The target is a DUF4440 domain-containing protein from Nocardia: METQGFIDEIIDFHVAVTELFAGTAPDRAGAVDALLDRFDPEFTMITPVGGVLTKAGLRNLFQDGFGKTPDLVIDITEIVPIATTATSGLVRYAEFQRAGTDAILRRSTAYFVRAEGRVLWRHLHETFADS

The starting nanobody, numbered sequentially along its chain: QVQLVETGGGLVQAGGSLRLSCAASGSTSGIKAMGWFRQAPGKEREFVATIEWILGYPYYADSVKGRFTISRDNGKNMVYLQMHSLKPEDTAIYYCAANVNSGGLLSDKYDYWGQGTQVTVSS

Predicted structure:
Amino acid sequence: METQGFIDEIIDFHVAVTELFAGTAPDRAGAVDALLDRFDPEFTMITPVGGVLTKAGLRNLFQDGFGKTPDLVIDITEIVPIATTATSGLVRYAEFQRAGTDAILRRSTAYFVRAEGRVLWRHLHETFADS
Amino acid sequence: QVQLVETGGGLVQAGGSLRLSCAASGSTSGIKAMGWFRQAPGKEREFVATIEWILGYPYYADSVKGRFTISRDNGKNMVYLQMHSLKPEDTAIYYCAANVNSGGLLSDKYDYWGQGTQVTVSS
């Protein structure tokens, strides 16, 4: 089902992100590249601190962040498809992050495209949320 | 509540480097981001840099991009501002600030503030 593929990617991506930042990814040399392959070449993101990242900016973030947060836990909830077609999806969700005693809730809106049978992140907008 | 203490300010010649530190204490578990602001005499306080508290997404004012680096020490409640290629126009009191309740770059989005540390860049 087209919608389920976008939902599955949201969940699977955050597992991979957790493994990268926690340093538990099985192939450190390839983990950054594998994570970046999930993104469309034209990907952009508005971060919760107000920055705009491109795919190149994500590469820097993932490279610098590898293994830096060994106790990271990410829980994804409140996944709501807003609009989907056979080849695209706009989905919102909540992301709860914990690292030690630190905790942040984000609310995210993601836009996906399908290319050659693959789900790719095309745009992401995230905000801090009050819990 | 959160207490913030800056250190590392001082006098430096143009082209030089300084590293500012900010120690956070108290009820730090609610911090979403920490940032640096600066205020020169007779000017409004301006944004310098911010860092997302868990995954470390940085963001910089255009005037400092490429010259300044914000970072967080994992396992510590410390934020750093590494400053390189300092210019006389960087002269200001530098304030550390913590965002607990709301996001954004504007100074009114930051709930807790340090006392500030003076940075003076001589020609």

All structures and outcomes here come from a structure prediction model, not from measurement, and real binding may differ.

## Round 1: Y57L/N99M

The nanobody's Y57, in CDR2, rests against target residues M45, T47, P48 and L61, while N99 in CDR3 only grazes the target's F128.

With Y57L/N99M, the design is more likely to bind, by the model, and becomes the parent sequence. L57 sits against the target's T47, L53 and L61, and M99 reaches V49 and F128. Both new side chains plausibly suit these largely nonpolar surfaces, though their contributions can't be separated.

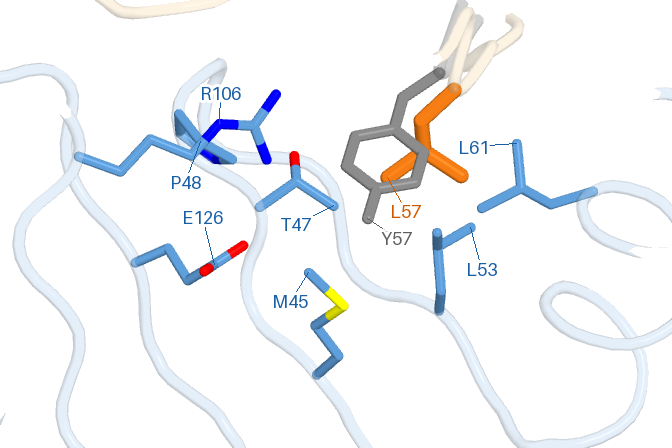
Y57L, with the old side chain in gray, the new one in orange and target residues, including T47, L53 and L61, in blue. Only one of the repeated predictions is pictured each time, with dashes for its possible hydrogen bonds; a bond that most other predictions lack is treated as absent in the text.

## Round 2: I54F/G104L

In CDR2, I54 nestles among the target's Q97, R98, D102, A103 and I104. G104, in CDR3, brushes the target's P48 and V49.

I54F/G104L comes out far behind in the prediction and is dropped. F54 adds the target's L72 and A99 to its neighbors, but L104 finds no stable partner, and the nanobody's W53 and L57 lose some packing. The extra bulk may disturb how the loops sit.

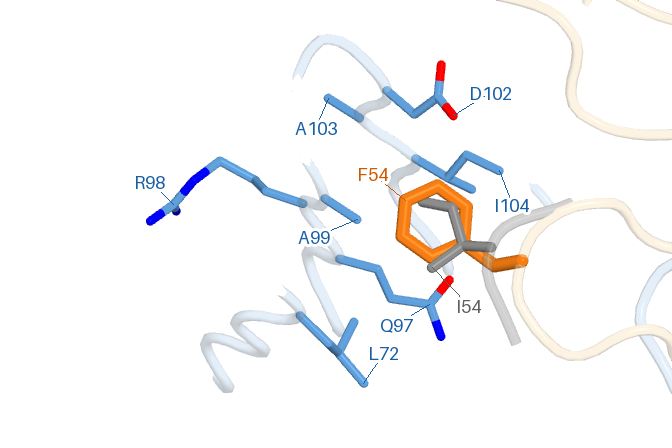
I54F beside target residues L72, Q97, R98, A99, D102, A103 and I104.

## Round 3: L57G/G104D

This round removes the leucine lying against the target's T47, L53 and L61, and puts an acid in place of the glycine skimming P48 and V49.

By the model, L57G/G104D is much less likely to bind, so the parent sequence stays. G57 hardly reaches the target's L61, and D104 makes no lasting contact. Stripping a hydrophobic patch of its cover and placing a charge near nonpolar residues could both be costly.

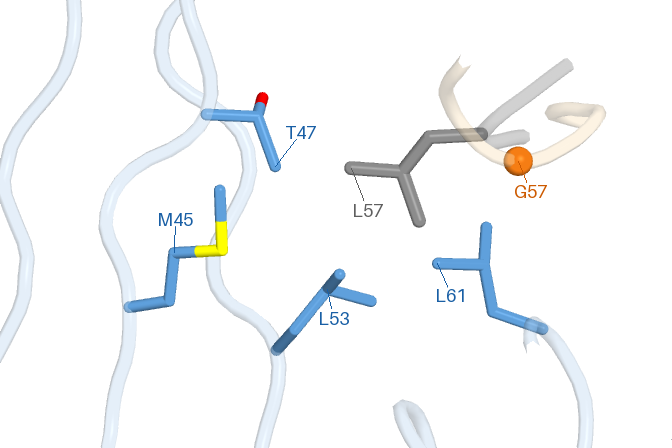
L57G with target residues M45, T47, L53 and L61.

## Round 4: E52Y/L57M

E52, in CDR2, forms a salt bridge with the target's R106 and touches P48. It changes along with L57, the partner of target T47, L53 and L61.

The prediction puts E52Y/L57M far behind, and neither mutation is kept. Y52 hydrogen bonds to the target's T47 and V49 backbone and lies against P48 and F128, while M57 loses L53. A neutral ring cannot balance the charge of R106, which may matter more than the added contacts.

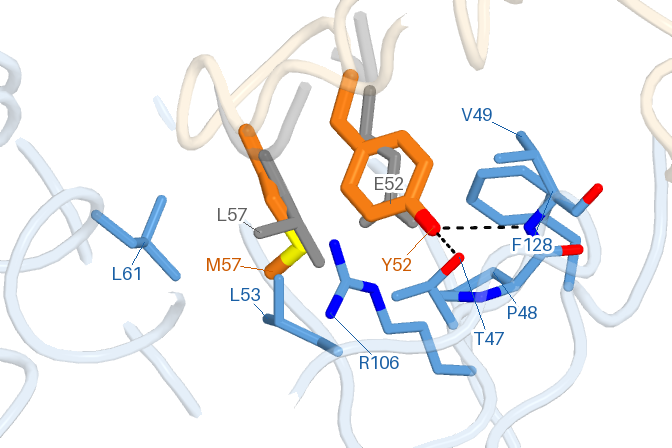
E52Y/L57M among target residues T47, P48, V49, L53, L61, R106 and F128.

## Round 5: L55F/S102L

CDR2's L55 tucks against the target's F21, L72 and Q97. In CDR3, S102 only just meets the target's F128.

L55F/S102L is less likely to bind, by the model, and is set aside. F55 trades the target's L72 for I74 and R106, and L102 covers F128, A129 and D130. Meanwhile the nanobody's I54 slips off target D102 and A103, suggesting that the larger side chains gain contacts at a neighbor's expense.

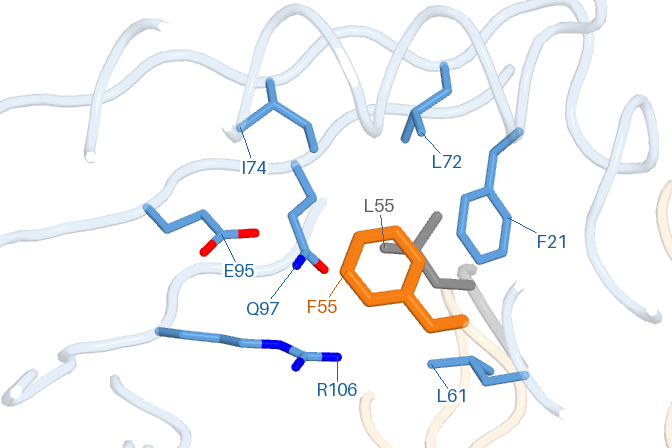
L55F with target residues including F21, L72, I74, Q97 and R106.

## Round 6: E52Y/L55G/N101T

The mutations replace E52, paired with the target's R106; L55, seated against F21, L72 and Q97; and CDR3's N101, in faint contact with the target's D130.

E52Y/L55G/N101T falls far behind in the prediction and is discarded. The model cannot place it with confidence, so there are no new contacts to read. Losing a salt bridge and a hydrophobic anchor together is a plausible cause.

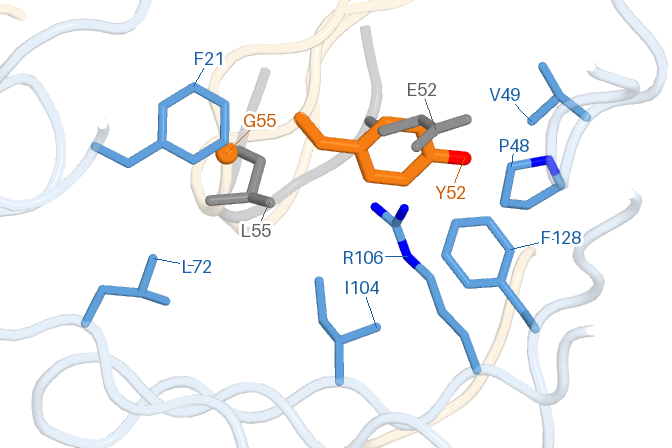
E52Y/L55G with target residues including F21, L72, R106 and F128.

## Round 7: K32R/S102G

In CDR1, K32 lies along the target's F128 and forms a salt bridge with D130. The nanobody's S102 sits at the fringe of the same F128.

K32R/S102G comes out ahead in the prediction and is the new parent sequence. R32 keeps both interactions and hydrogen bonds to the backbone of target A129, while G102 remains marginal. Arginine's broad charged tip may serve backbone and acid together better than lysine does, though glycine could also help by relaxing CDR3.

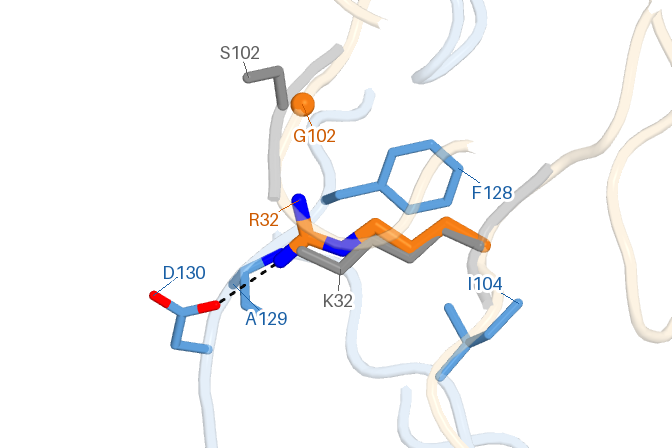
K32R/S102G near target residues I104, F128, A129 and D130.

## Round 8: I31R/S107A/Y110F

CDR1's I31 grazes the target's I104, and CDR3's S107 and Y110 have no consistent contact with the target.

The model rates I31R/S107A/Y110F about level with the parent sequence, which stays in place. R31 only brushes the target's D102 and I104, and A107 and F110 remain unengaged. A few contacts fade elsewhere, but these positions seem too peripheral to matter much.

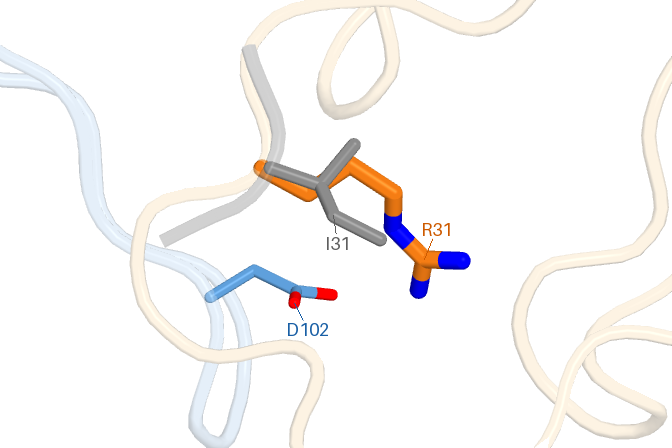
I31R and target residue D102.

## Round 9: G30R/A33L/Y110F

In CDR1, G30 has no regular partner and A33 scarcely reaches the target's V49. Y110 in CDR3 is still uninvolved.

By the model, G30R/A33L/Y110F is more likely to bind, and all three mutations join the parent sequence. R30 hydrogen bonds to the target's S131, and L33 packs against V49 and F128. Hydrogen bonds also appear from the nanobody's S29, I54 and Y59 to the target's A103, T69 and T47, respectively. F110 makes no stable contact, so the CDR1 changes are the likelier source of the gain.

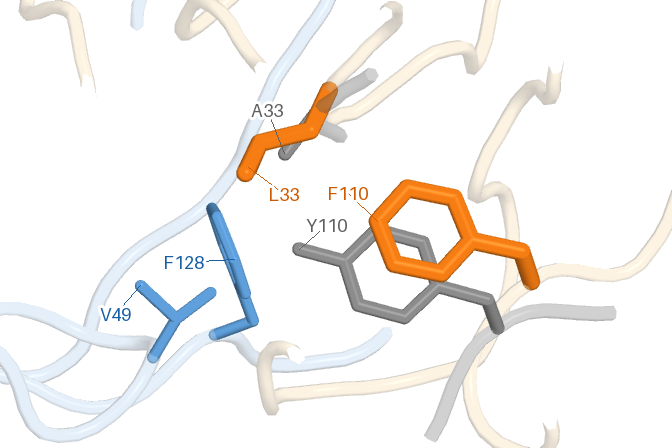
A33L/Y110F, shown with target residues V49 and F128.

## Round 10: L33F/L57I

Both leucines change here: L33, against the target's V49 and F128, and L57, against T47, L53 and L61.

L33F/L57I comes out behind in the prediction and is not kept. F33 has the same partners as before, but I57 gives up the target's T47 and L53 for F21, and the nanobody's Y59 loses its hold on T47. Isoleucine branches closer to the backbone and may fit less well, although the ring at 33 could share the blame.

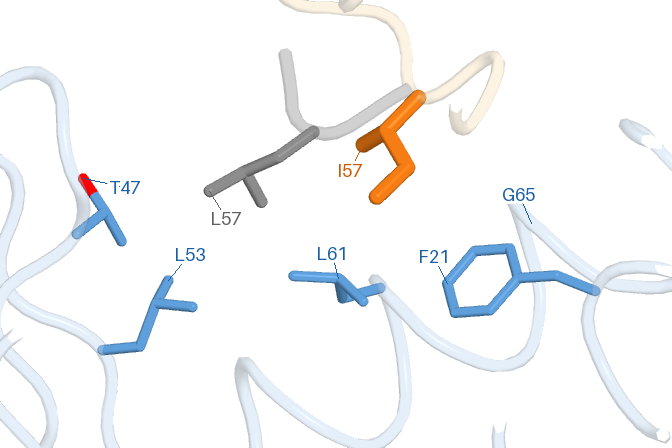
L57I among target residues F21, T47, L53, L61 and G65.

## Round 11: G103V/G104V

These CDR3 glycines sit at the edge of the interface, G103 skimming the target's P48, V49 and F128, and G104 just V49.

The model finds G103V/G104V less likely to bind, leaving the parent sequence unchanged. The valines touch the same residues just as lightly, so the contacts explain little. The loop may need backbone angles that glycine adopts more easily.

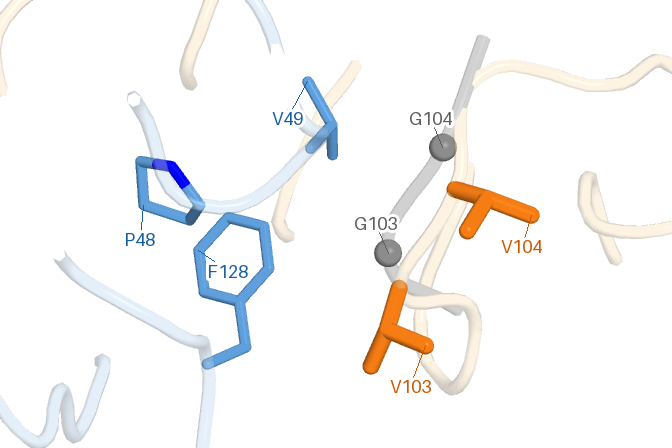
G103V/G104V beside target residues P48, V49 and F128.

## Round 12: T28E/L33M

In CDR1, T28 lightly touches the target's D102, and L33 covers V49 and F128.

T28E/L33M roughly ties with the parent sequence in the prediction and is not adopted. E28 has no dependable contact, and M33 keeps both of leucine's partners. A nonpolar side chain of similar size appears able to do the same job.

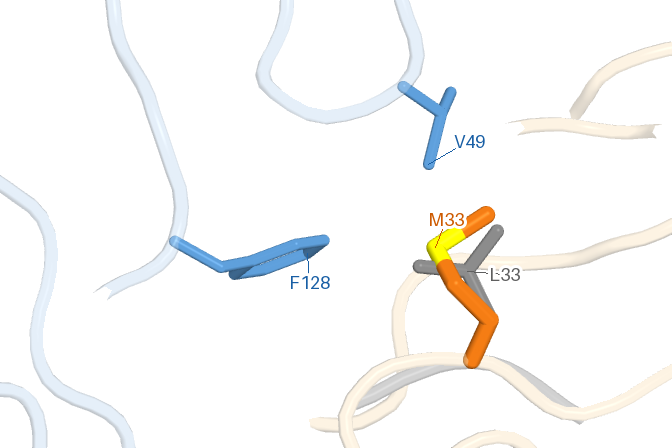
L33M with target residues V49 and F128.

## Round 13: R30G/M34I

R30, hydrogen bonded to the target's S131, returns to glycine. Its CDR1 neighbor M34, with no sustained target contact, becomes isoleucine.

R30G/M34I is less likely to bind, by the model, so R30 and M34 stay. G30 loses the bond and merely brushes the target's A103 and I104, while I34 remains uninvolved. This fits a useful role for R30, but position 34 usually faces a nanobody's core, and changing it could also shift the loop.

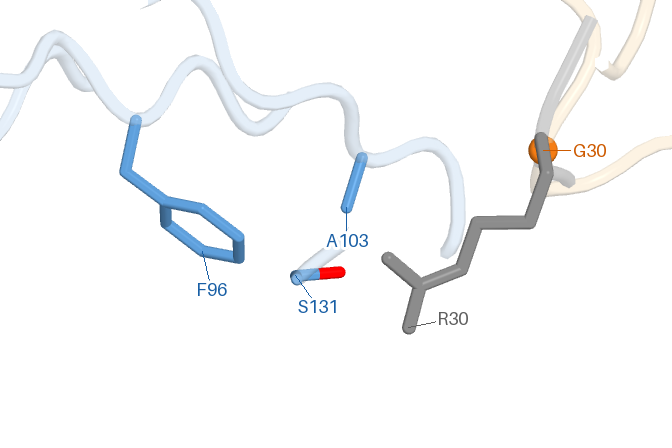
R30G with target residues F96, A103 and S131.

## Round 14: E52P/L55K/Y59K

E52 holds the salt bridge to the target's R106, and L55 rests on F21, L72 and Q97. Y59, also in CDR2, hydrogen bonds to the target's T47 and leans on V49.

E52P/L55K/Y59K lands far behind in the prediction and is rejected, with no reliable binding position. Proline removes the acid and constrains the loop, while the lysines bring charge to largely nonpolar sites. Any of these could be responsible.

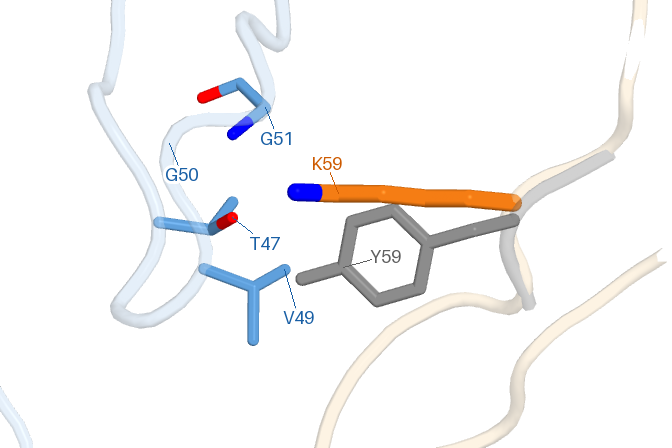
Y59K, with the variant laid onto the earlier design's pose, near target residues T47, V49, G50 and G51.

## Round 15: R32F/Y59S

R32 engages the target's F128, A129 backbone and D130, and Y59 contacts T47 and V49.

By the model, R32F/Y59S is far less likely to bind, and the parent sequence stands. F32 lies against the target's I104, F128 and A129 but offers no salt bridge or side-chain hydrogen bond. S59 only grazes V49 and G51. Nonpolar packing at 32 apparently cannot make up for the combined losses.

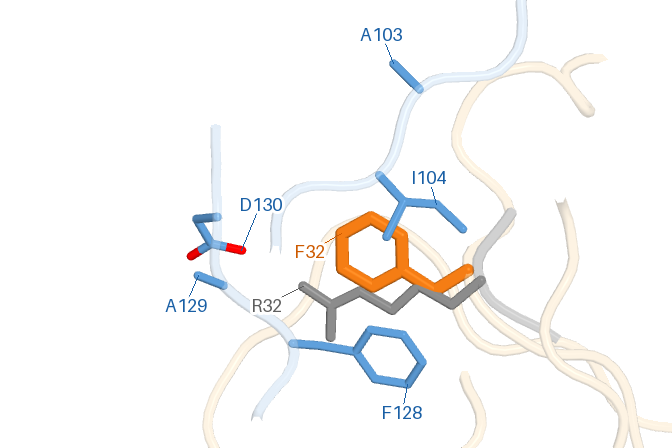
R32F among target residues A103, I104, F128, A129 and D130.

## What the predictions favor

The best design is the one from round 9, carrying G30R/K32R/A33L/Y57L/N99M/S102G/Y110F. It comes out far ahead of the start in the prediction, with a confidently modelled interface.

Its sequence is: QVQLVETGGGLVQAGGSLRLSCAASGSTSRIRLMGWFRQAPGKEREFVATIEWILGLPYYADSVKGRFTISRDNGKNMVYLQMHSLKPEDTAIYYCAAMVNGGGLLSDKFDYWGQGTQVTVSS

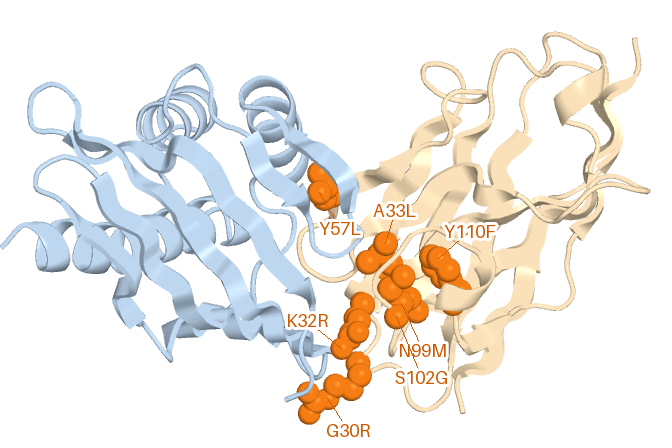
The whole final complex, with the target in pale blue, the nanobody in pale orange and side chains that differ from the start as orange spheres.

Every round changes several residues, so individual preferences are inferences. The predictions favor a CDR2 built on medium-sized aliphatic side chains: I54 against the target's Q97, R98 and D102 to I104, L55 against F21 and L72, and L57 against T47, L53 and L61. The target's V49 and F128 want nonpolar cover too, supplied by leucine or methionine at nanobody position 33, with M99 also on V49.

Around this packing, the model favors matched polar partners: an acid at 52 for the target's R106, arginine at 32 for D130 and the A129 backbone, and probably arginine at 30 for S131. The nanobody's W53 and Y59 add rings that hydrogen bond to target D102 and T47.

The predictions argue against giving up either salt bridge, putting glycine or charge on the hydrophobic patches, enlarging 54 or 55 to phenylalanine, and replacing the CDR3 glycines at 103 and 104. On this target, extra contacts alone do not make a design more likely to bind in the model.